# A helical minibinder against a Bacteroidales FMN reductase-like protein

The starting design is an 84-residue minibinder that lays its second helix along a surface rich in arginine and lysine. Its target is an NADPH-dependent FMN reductase-like domain-containing protein from Bacteroidales.

Target sequence: MRVLIINSSPRRKGNISRLLDRAAQVAVSAGADCRVINLYDKNIRQCVACMVCRTKLSCPIPDDMSEIADAITQADRIVIGAPCYWANMPGVLKTMFDRLVYLFIAKSRRGLPLPLLKGRKALIISTATTPMPFARLFGQTSGTVKSIRRILKLGGIKAIPSIQIGGTMDRDISDADLRRVDRRMTKLLK

Starting binder: NKKKKMFKIYMKYLKEMIKKVKKKIKKNKKQIRKEVRKIKKSGGNNKTDRRKLFRLKFKLADLKDELEELLGELEDIKIELKKI

In silico complex, binder last:
């Protein structure tokens, strides 16, 4: 089983990165081939709307997106870690997705989207400084997760229940948070 | 104690949200059945009707995702509450 972890946090010692480290440990302990991509370490240029990918089925921009596209194509399971930026995903993660429309979606003759990544499952992990339930109620973690879920769904990737952690300004990652990662990773790897 | 009380308050909130989402799912399913009958009656060639059905099915998938999210979070809280 091939597991891809996409880290969209700039902070290598931050809460998202620590949660993803735990997810990687569970994947490796389960015998999975685990790959980690830290998006802030990659050269990811913005989509320029050239529309070449609608006919060529690839993006012509020569950057690290070819590596990321290959990794997604090869993955059976995907874990996405995203801190909450303005009730949404970080800009680098959105930029990545903008470059991948051709990978996720084809058009049918009737103009409806056809998912290209069926059979893959995903887990989304999001954090916010605001305590629960307010992070969920105000759409901070829930807005971030919902935006990512909708993109994955259009590509045919099934996301299992996410991990949403609030209150990170006032506390470090707890044993309870790590137990949540263990349970969700076990479910993801089935 | 304060931690246990906070978990119980959050559990009540999650249960209320689950009830609301289940109602939305029921309503959306009725709308889907109505639209399927309309497409069948028209012979299935109306592009606007097919796009509306896609939107309704996508909305249903979103609502089912939200329900799964809420149920998963409720289960997590129950597990942690037992440890207190």
């Amino acid at each position: 089983m091939r597991v891809l972890i996409i880290n969209s946090s700039p902070r290598r010692k931050g809460n998202i990165s620590r949660l993803l480290d735990r997810a990687a440990q569970v994947a490796v302990s389960a015998g999975a081939d685990c790959r980690v991509i830290n998006l802030y370490d990659k050269n990811i240029r913005q989509c320029v709307a050239c529309m070449v990918c609608r006919t060529k089925l690839s993006c012509p921009i020569p950057d690290d997106m070819s590596e990321i596209a290959d990794a997604i194509t090869q993955a059976d399971r995907i874990v996405i870690g995203a801190p909450c930026y303005w009730a949404n995903m970080p800009g680098v993660l959105k930029t990545m997705f903008d470059r991948l429309v051709y990978l996720f979606i084809a058009k049918s003759r009737r103009g409806l989207p056809l998912p290209l990544l069926k059979g893959r499952k995903a887990l989304i992990i999001s954090t916010a400084t605001t305590p629960m339930p307010f992070a969920r109620l105000f759409g901070q973690t829930s807005g971030t997760v919902k935006s990512i879920r909708r993109i994955l769904k259009l590509g045919g990737i099934k996301a299992i229940p996410s991990i949403q952690i609030g209150g990170t300004m006032d506390r470090d990652i707890s044993d309870a948070d790590l137990r949540r990662v263990d349970r969700r990773m076990t479910k993801l790897l089935k | 104690n304060k931690k246990k009380k906070m978990f119980k308050i959050y559990m009540k909130y999650l249960k209320e949200m689950i009830k609301k989402v289940k109602k939305k799912i029921k309503k959306n399913k009725k709308q889907i059945r109505k639209e399927v009958r309309k497409i069948k009656k028209s012979g299935g060639n109306n592009k606007t009707d097919r796009r509306k059905l896609f939107r309704l099915k996508f909305k249903l998938a979103d609502l089912k995702d939200e329900l799964e999210e809420l149920l998963g979070e409720l289960e997590d809280i129950k597990i942690e509450l037992k440890k207190i």

Early in helix 2, binder Phe54 rests on target Leu112 and Pro113, and Phe58 on target Arg150, Lys153 and Leu154. The binder's Asp62, Asp65, Glu69, Glu73, Asp76 and Glu80 then form a row of salt bridges, with Glu69 also hydrogen bonding to target Ser162. From helix 1, Tyr10 and Tyr13 reach target Pro133.

Throughout, residues numbered above 100 are the target's and the rest are the binder's. Each design is made from, and compared with, the best so far, called the parent. All structures and outcomes are computed predictions, not laboratory measurements.

## 1. A61K, E69Q, K83D

This mutant should bind the target less avidly than the parent. Gln69 keeps the hydrogen bonds to Ser162 but, being uncharged, gives up the salt bridge to Arg149. Lys61 only grazes Lys153, where alanine packed, and Asp65 loses its salt bridges. Asp83 removes a like-charge pairing with Arg179 but hardly reaches it. Lost charge pairing may explain the decline.

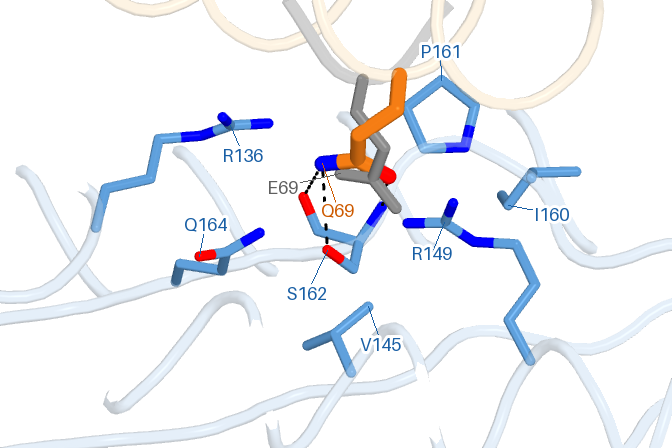
E69Q near target Arg149 and Ser162, with the old side chain gray, the new one orange and target residues blue. Dashes in these pictures mark polar contacts in a single prediction; a bond that most other predictions lack is treated as absent in the text.

## 2. D65E, E69N, I79F

These swaps give what is predicted to be a far looser binder than the parent. Glu65 keeps the salt bridges of the aspartate, and Phe79 lies against Arg183 as isoleucine did. Asn69 still hydrogen bonds to Ser162 but loses Arg149, the clearest change, though the other swaps may share the cost.

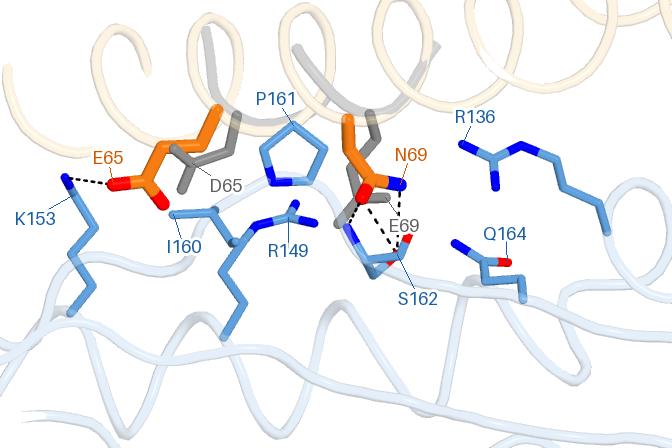
E69N and D65E with target Arg149, Lys153 and Ser162.

## 3. F58Y, E68P, E80Q

For predicted binding, this combination is strongly detrimental. Tyr58 loses the phenylalanine's seat on Arg150, Lys153 and Leu154, and Gln80 forfeits the salt bridges to Arg179 and Arg183. Position 68 stays at the fringe of the interface, but proline lacks a backbone amide hydrogen and could distort helix 2.

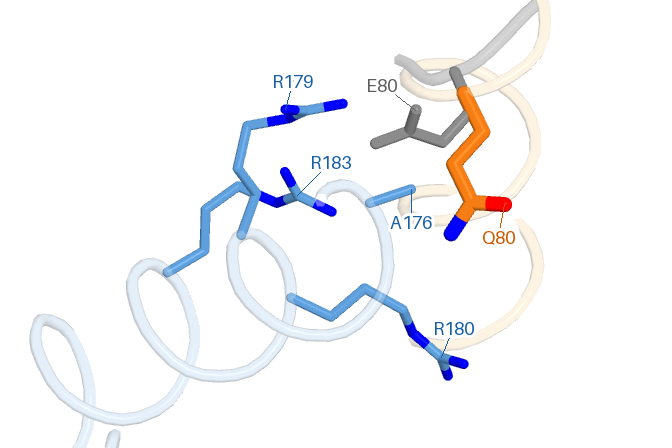
E80Q with target Ala176, Arg179 and Arg183.

## 4. Y10E, E73R, E80V

In this variant, modelled recognition of the target is poorer. Arg73 replaces a salt bridge to Arg136 with a positive charge close to both Arg136 and Arg180. Glu10 retains little of the tyrosine's packing on Met132 and Pro133, and Val80 loses the glutamate's salt bridges. Any of these could contribute.

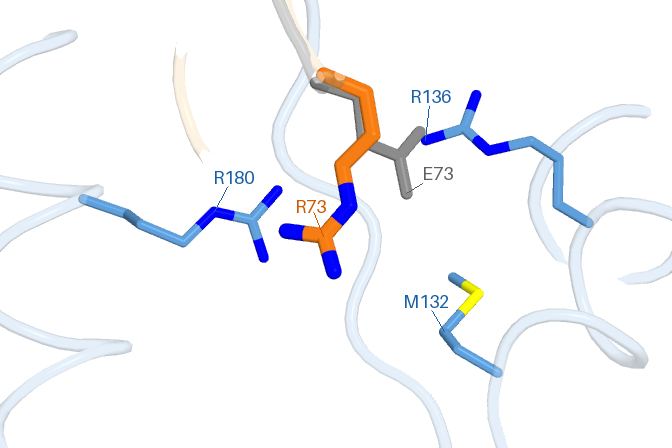
E73R with target Met132, Arg136 and Arg180.

## 5. Y13R, K47E, E68A

This mutant should bind more avidly than the parent. Arg13 leaves Pro133 and only brushes Leu137, which binder Met17 now packs against. Glu47 comes just within reach of Arg110, where an acid plausibly suits better than lysine, and Ala68 remains marginal to Pro161. No swap can be credited alone, and all three carry forward as the new parent.

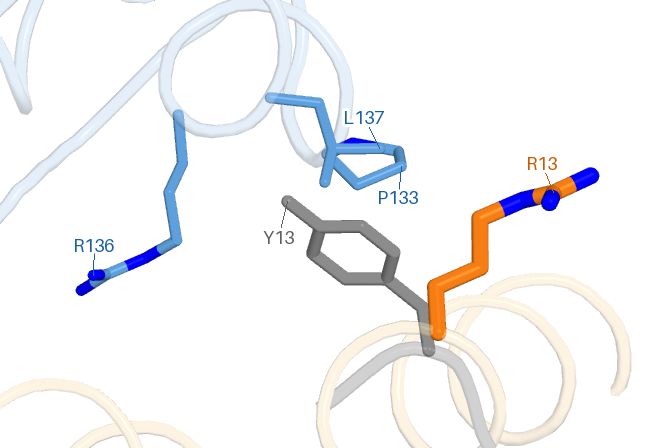
Y13R with target Pro133, Arg136 and Leu137.

## 6. K83R

K83R yields a binder predicted to be about as tight as the parent, so it is not kept. Near the end of helix 2, arginine lies against target Arg179 as lysine did, preserving both the packing and the proximity of like charges.

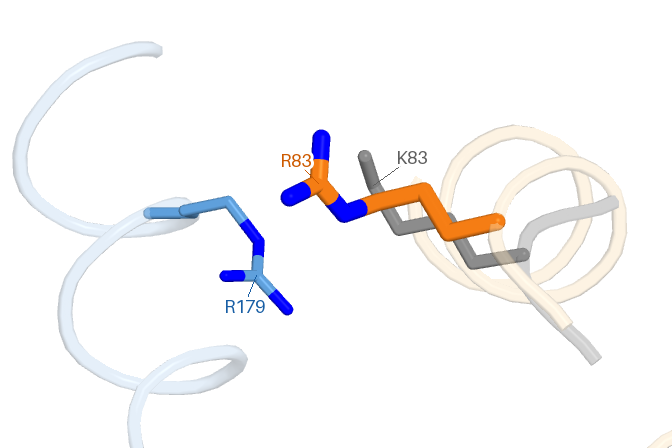
K83R beside target Arg179.

## 7. E69L

As far as binding goes, E69L is predicted to be severely detrimental. The binder can no longer be placed on the target with confidence. Leucine can make neither the glutamate's salt bridge to Arg149 nor its hydrogen bonds to the side chain and backbone of Ser162, suggesting that this polar site anchors the helix.

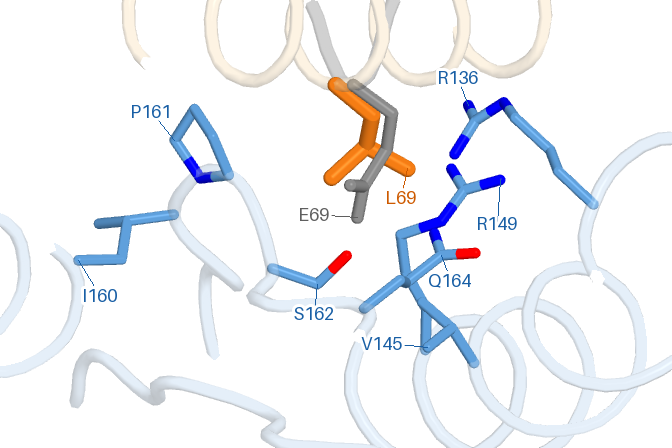
E69L with target Arg149, Pro161 and Ser162.

## 8. F58I

In the F58I variant, computed recognition is poorer. Isoleucine makes no lasting contact where phenylalanine covered Arg150, Lys153 and Leu154, and binder Asp62 stops packing against Arg150. Hydrophobicity alone seems insufficient, perhaps because the shorter, branched side chain lacks the ring's reach.

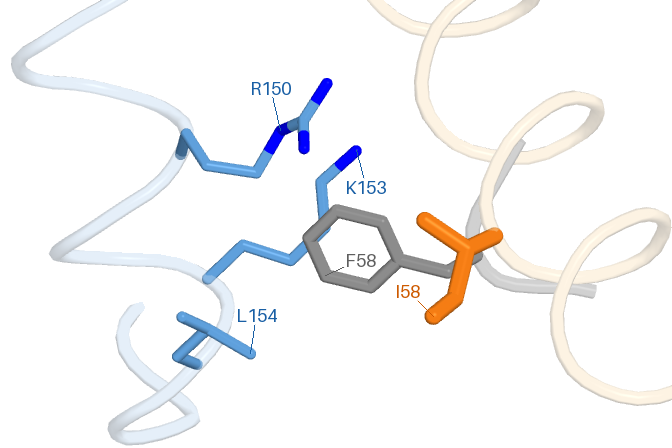
F58I with target Arg150, Lys153 and Leu154.

## 9. D62S

The D62S mutant should bind much as the parent does, and the parent stays. Serine gives up the salt bridges to Arg150 and Lys153, while binder Asp65 regains one to Arg149. That may compensate, or the lost pairs may simply contribute little.

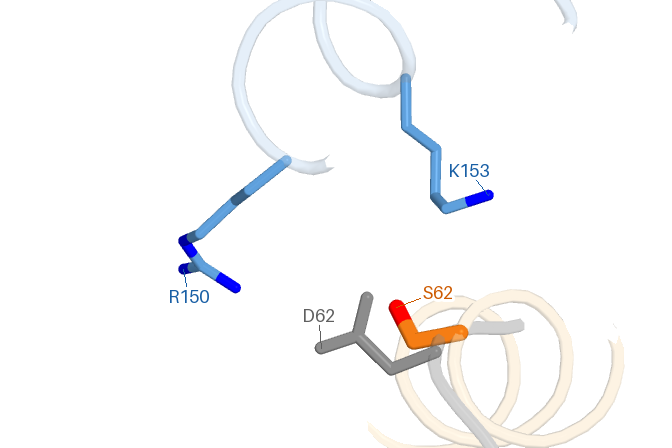
D62S with target Arg150 and Lys153.

## 10. Y10L

With Y10L, the binder is expected to be about as tight as the parent, which is retained. Leucine keeps the packing on Pro133 but drops Met132 and the tyrosine's hydrogen bond to Arg136, and binder Met17 leaves Leu137. A smaller nonpolar contact appears adequate here.

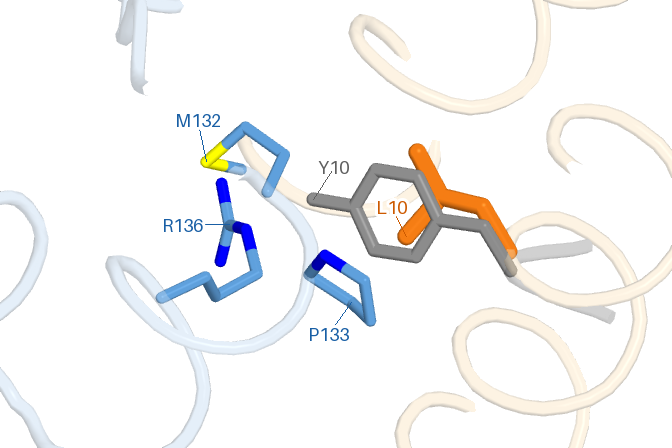
Y10L with target Met132, Pro133 and Arg136.

## 11. Y10F, F58E, E80L

For modelled binding, these swaps are highly detrimental, leaving no reliable arrangement of the complex. Phe10 lacks the hydroxyl for bonding to Arg136, Glu58 puts a charge where a ring met Leu154, and Leu80 cannot pair with Arg179. Since position 10 tolerates leucine, the other two swaps are likelier causes.

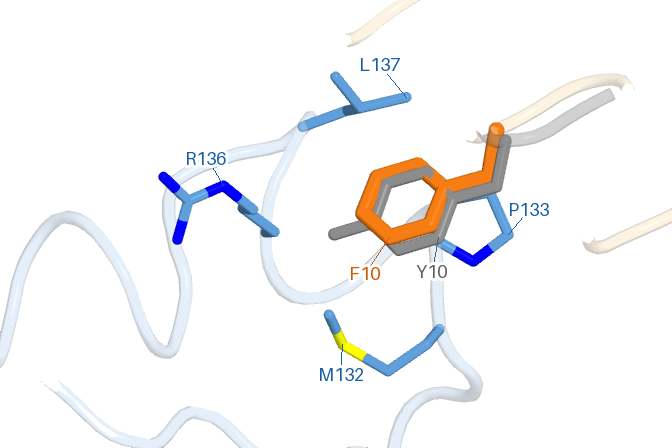
Y10F with target Met132, Pro133 and Arg136.

## 12. F58D, A61E, E80W

Predicted recognition is much poorer in this variant. Asp58 forms a salt bridge and a backbone hydrogen bond with Lys153, but the ring's packing is gone and binder Asp65 loses its own bridge to that lysine. Glu61 still meets Lys153, while Trp80 keeps Ala176 and loses Arg179. The new charge pair apparently cannot repay these losses.

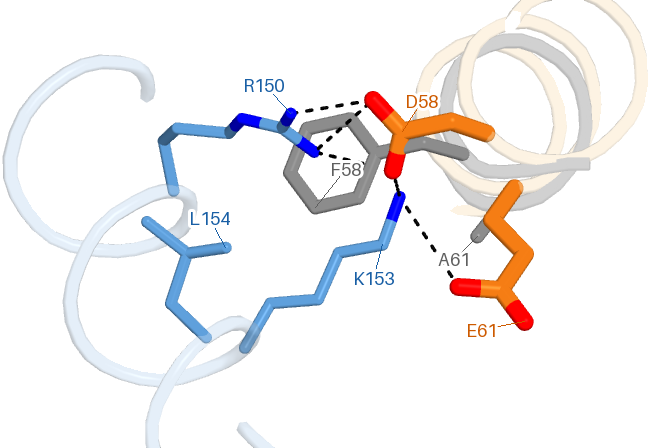
F58D and A61E with target Arg150, Lys153 and Leu154.

## 13. L70M

The L70M mutant should bind about as well as the parent and is not carried forward. Both nonpolar side chains only skim target Arg136, so the swap changes little at the interface.

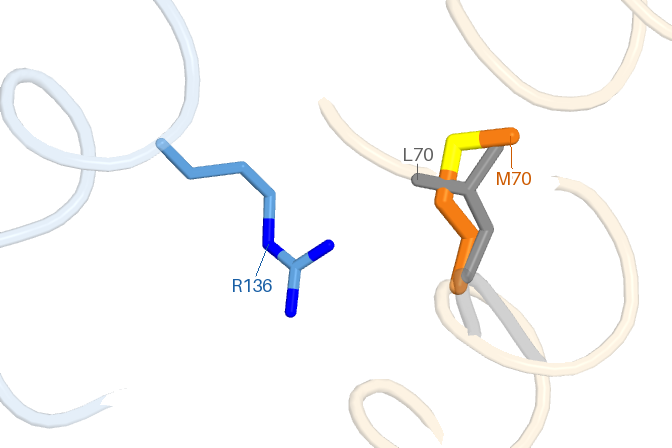
L70M beside target Arg136.

## 14. F58W, E69K, G72W

These swaps produce a binder computed to be far looser than the parent, with no trustworthy placement on the target. Lys69 reverses the charge that paired with Arg149, Trp72 adds bulk where glycine sat near Arg184, and Trp58 enlarges the ring. The charge reversal fits the earlier losses at position 69, but the effects cannot be separated.

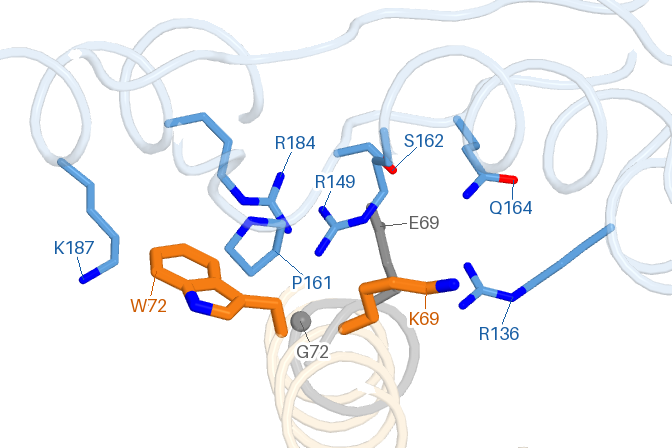
E69K and G72W with target Arg149, Ser162 and Arg184.

## 15. F58K

As for binding, F58K is expected to be detrimental. Lysine finds no stable contact on the patch the ring occupied, possibly because Arg150 and Lys153 repel it. The loss spreads along the helix, as binder Phe54 leaves Leu112 and Pro113 and Ala61 leaves Lys153.

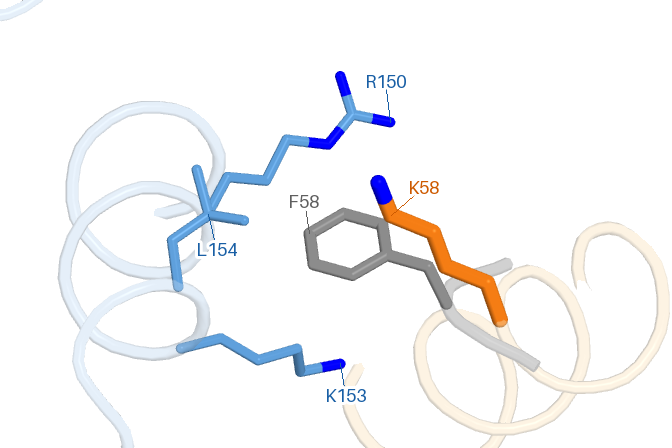
F58K with target Arg150, Lys153 and Leu154.

## 16. E69D

In the E69D variant, predicted recognition is better, and it becomes the parent. Aspartate keeps the salt bridge to Arg149 and the hydrogen bonds to Ser162, though it no longer packs against Arg149 or Pro161. The contacts alone do not explain the gain; a shorter acid may make the same bonds while giving up less flexibility.

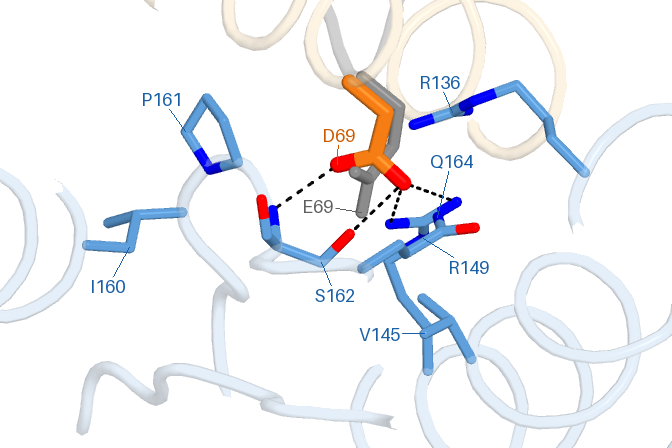
E69D with target Arg149, Pro161 and Ser162.

## 17. F58M

The F58M mutant should bind less avidly than the new parent. Methionine is long and nonpolar, yet it does not settle on Arg150, Lys153 and Leu154, which points to a need for the flat, rigid ring. Elsewhere, binder Glu80 gains a salt bridge to Arg183, while Lys59 approaches the like charge of Lys146.

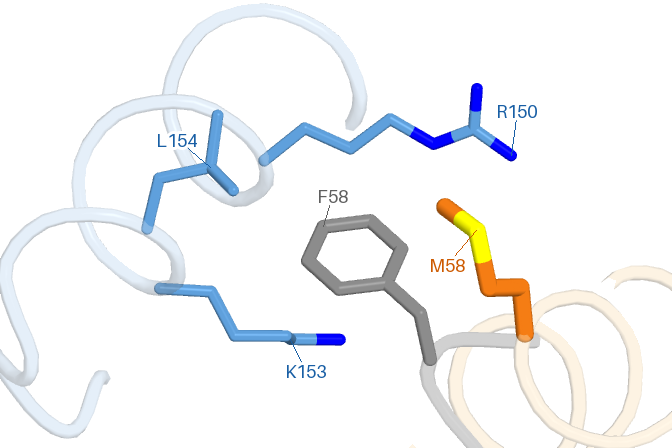
F58M with target Arg150, Lys153 and Leu154.

## 18. R51H

R51H gives a binder modelled as about equal in tightness to the parent, so it is not adopted. Arginine only grazes Gly111 in a target loop, whereas histidine rests on neighbouring Leu112. The added contact brings no evident benefit.

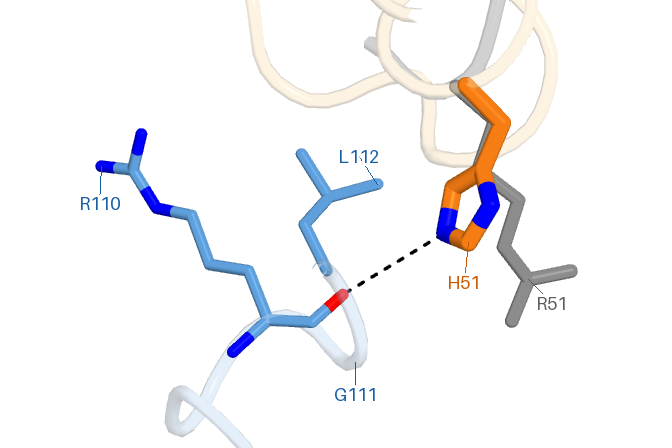
R51H with target Arg110, Gly111 and Leu112.

## The final design and what the target favors

The best design overall is design 16, which carries Y13R, K47E, E68A and E69D. It is predicted to bind far better than the start, through a confidently modelled interface.

Final binder: NKKKKMFKIYMKRLKEMIKKVKKKIKKNKKQIRKEVRKIKKSGGNNETDRRKLFRLKFKLADLKDELADLLGELEDIKIELKKI

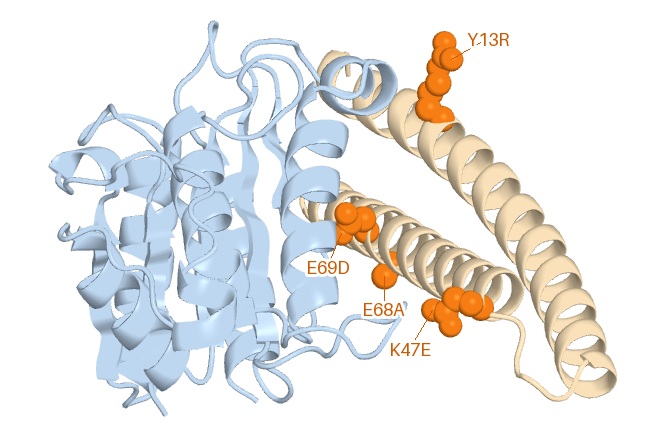
The final complex, with the target pale blue, the binder pale orange and side chains that differ from the start as orange spheres.

The predictions favor an acidic helix with two main anchors. Binder position 69 wants a carboxylate that links target Arg149 and Ser162, with aspartate preferred to glutamate. Position 58 wants phenylalanine across target Arg150, Lys153 and Leu154; isoleucine, methionine and lysine each fall short, while tyrosine and tryptophan appear only in unfavorable combinations.

Acids at binder positions 65, 73, 76 and 80 pair with the surrounding basic residues, and Tyr10, Met17 and Phe54 add nonpolar packing, though none of these is shown to be essential alone. Positions 10, 51, 62, 70 and 83 each tolerate the single swap tried there. The predictions argue against removing the charge at 69 or the ring at 58 and, less directly, against placing proline within helix 2 or new positive charges opposite the target's arginines and lysines.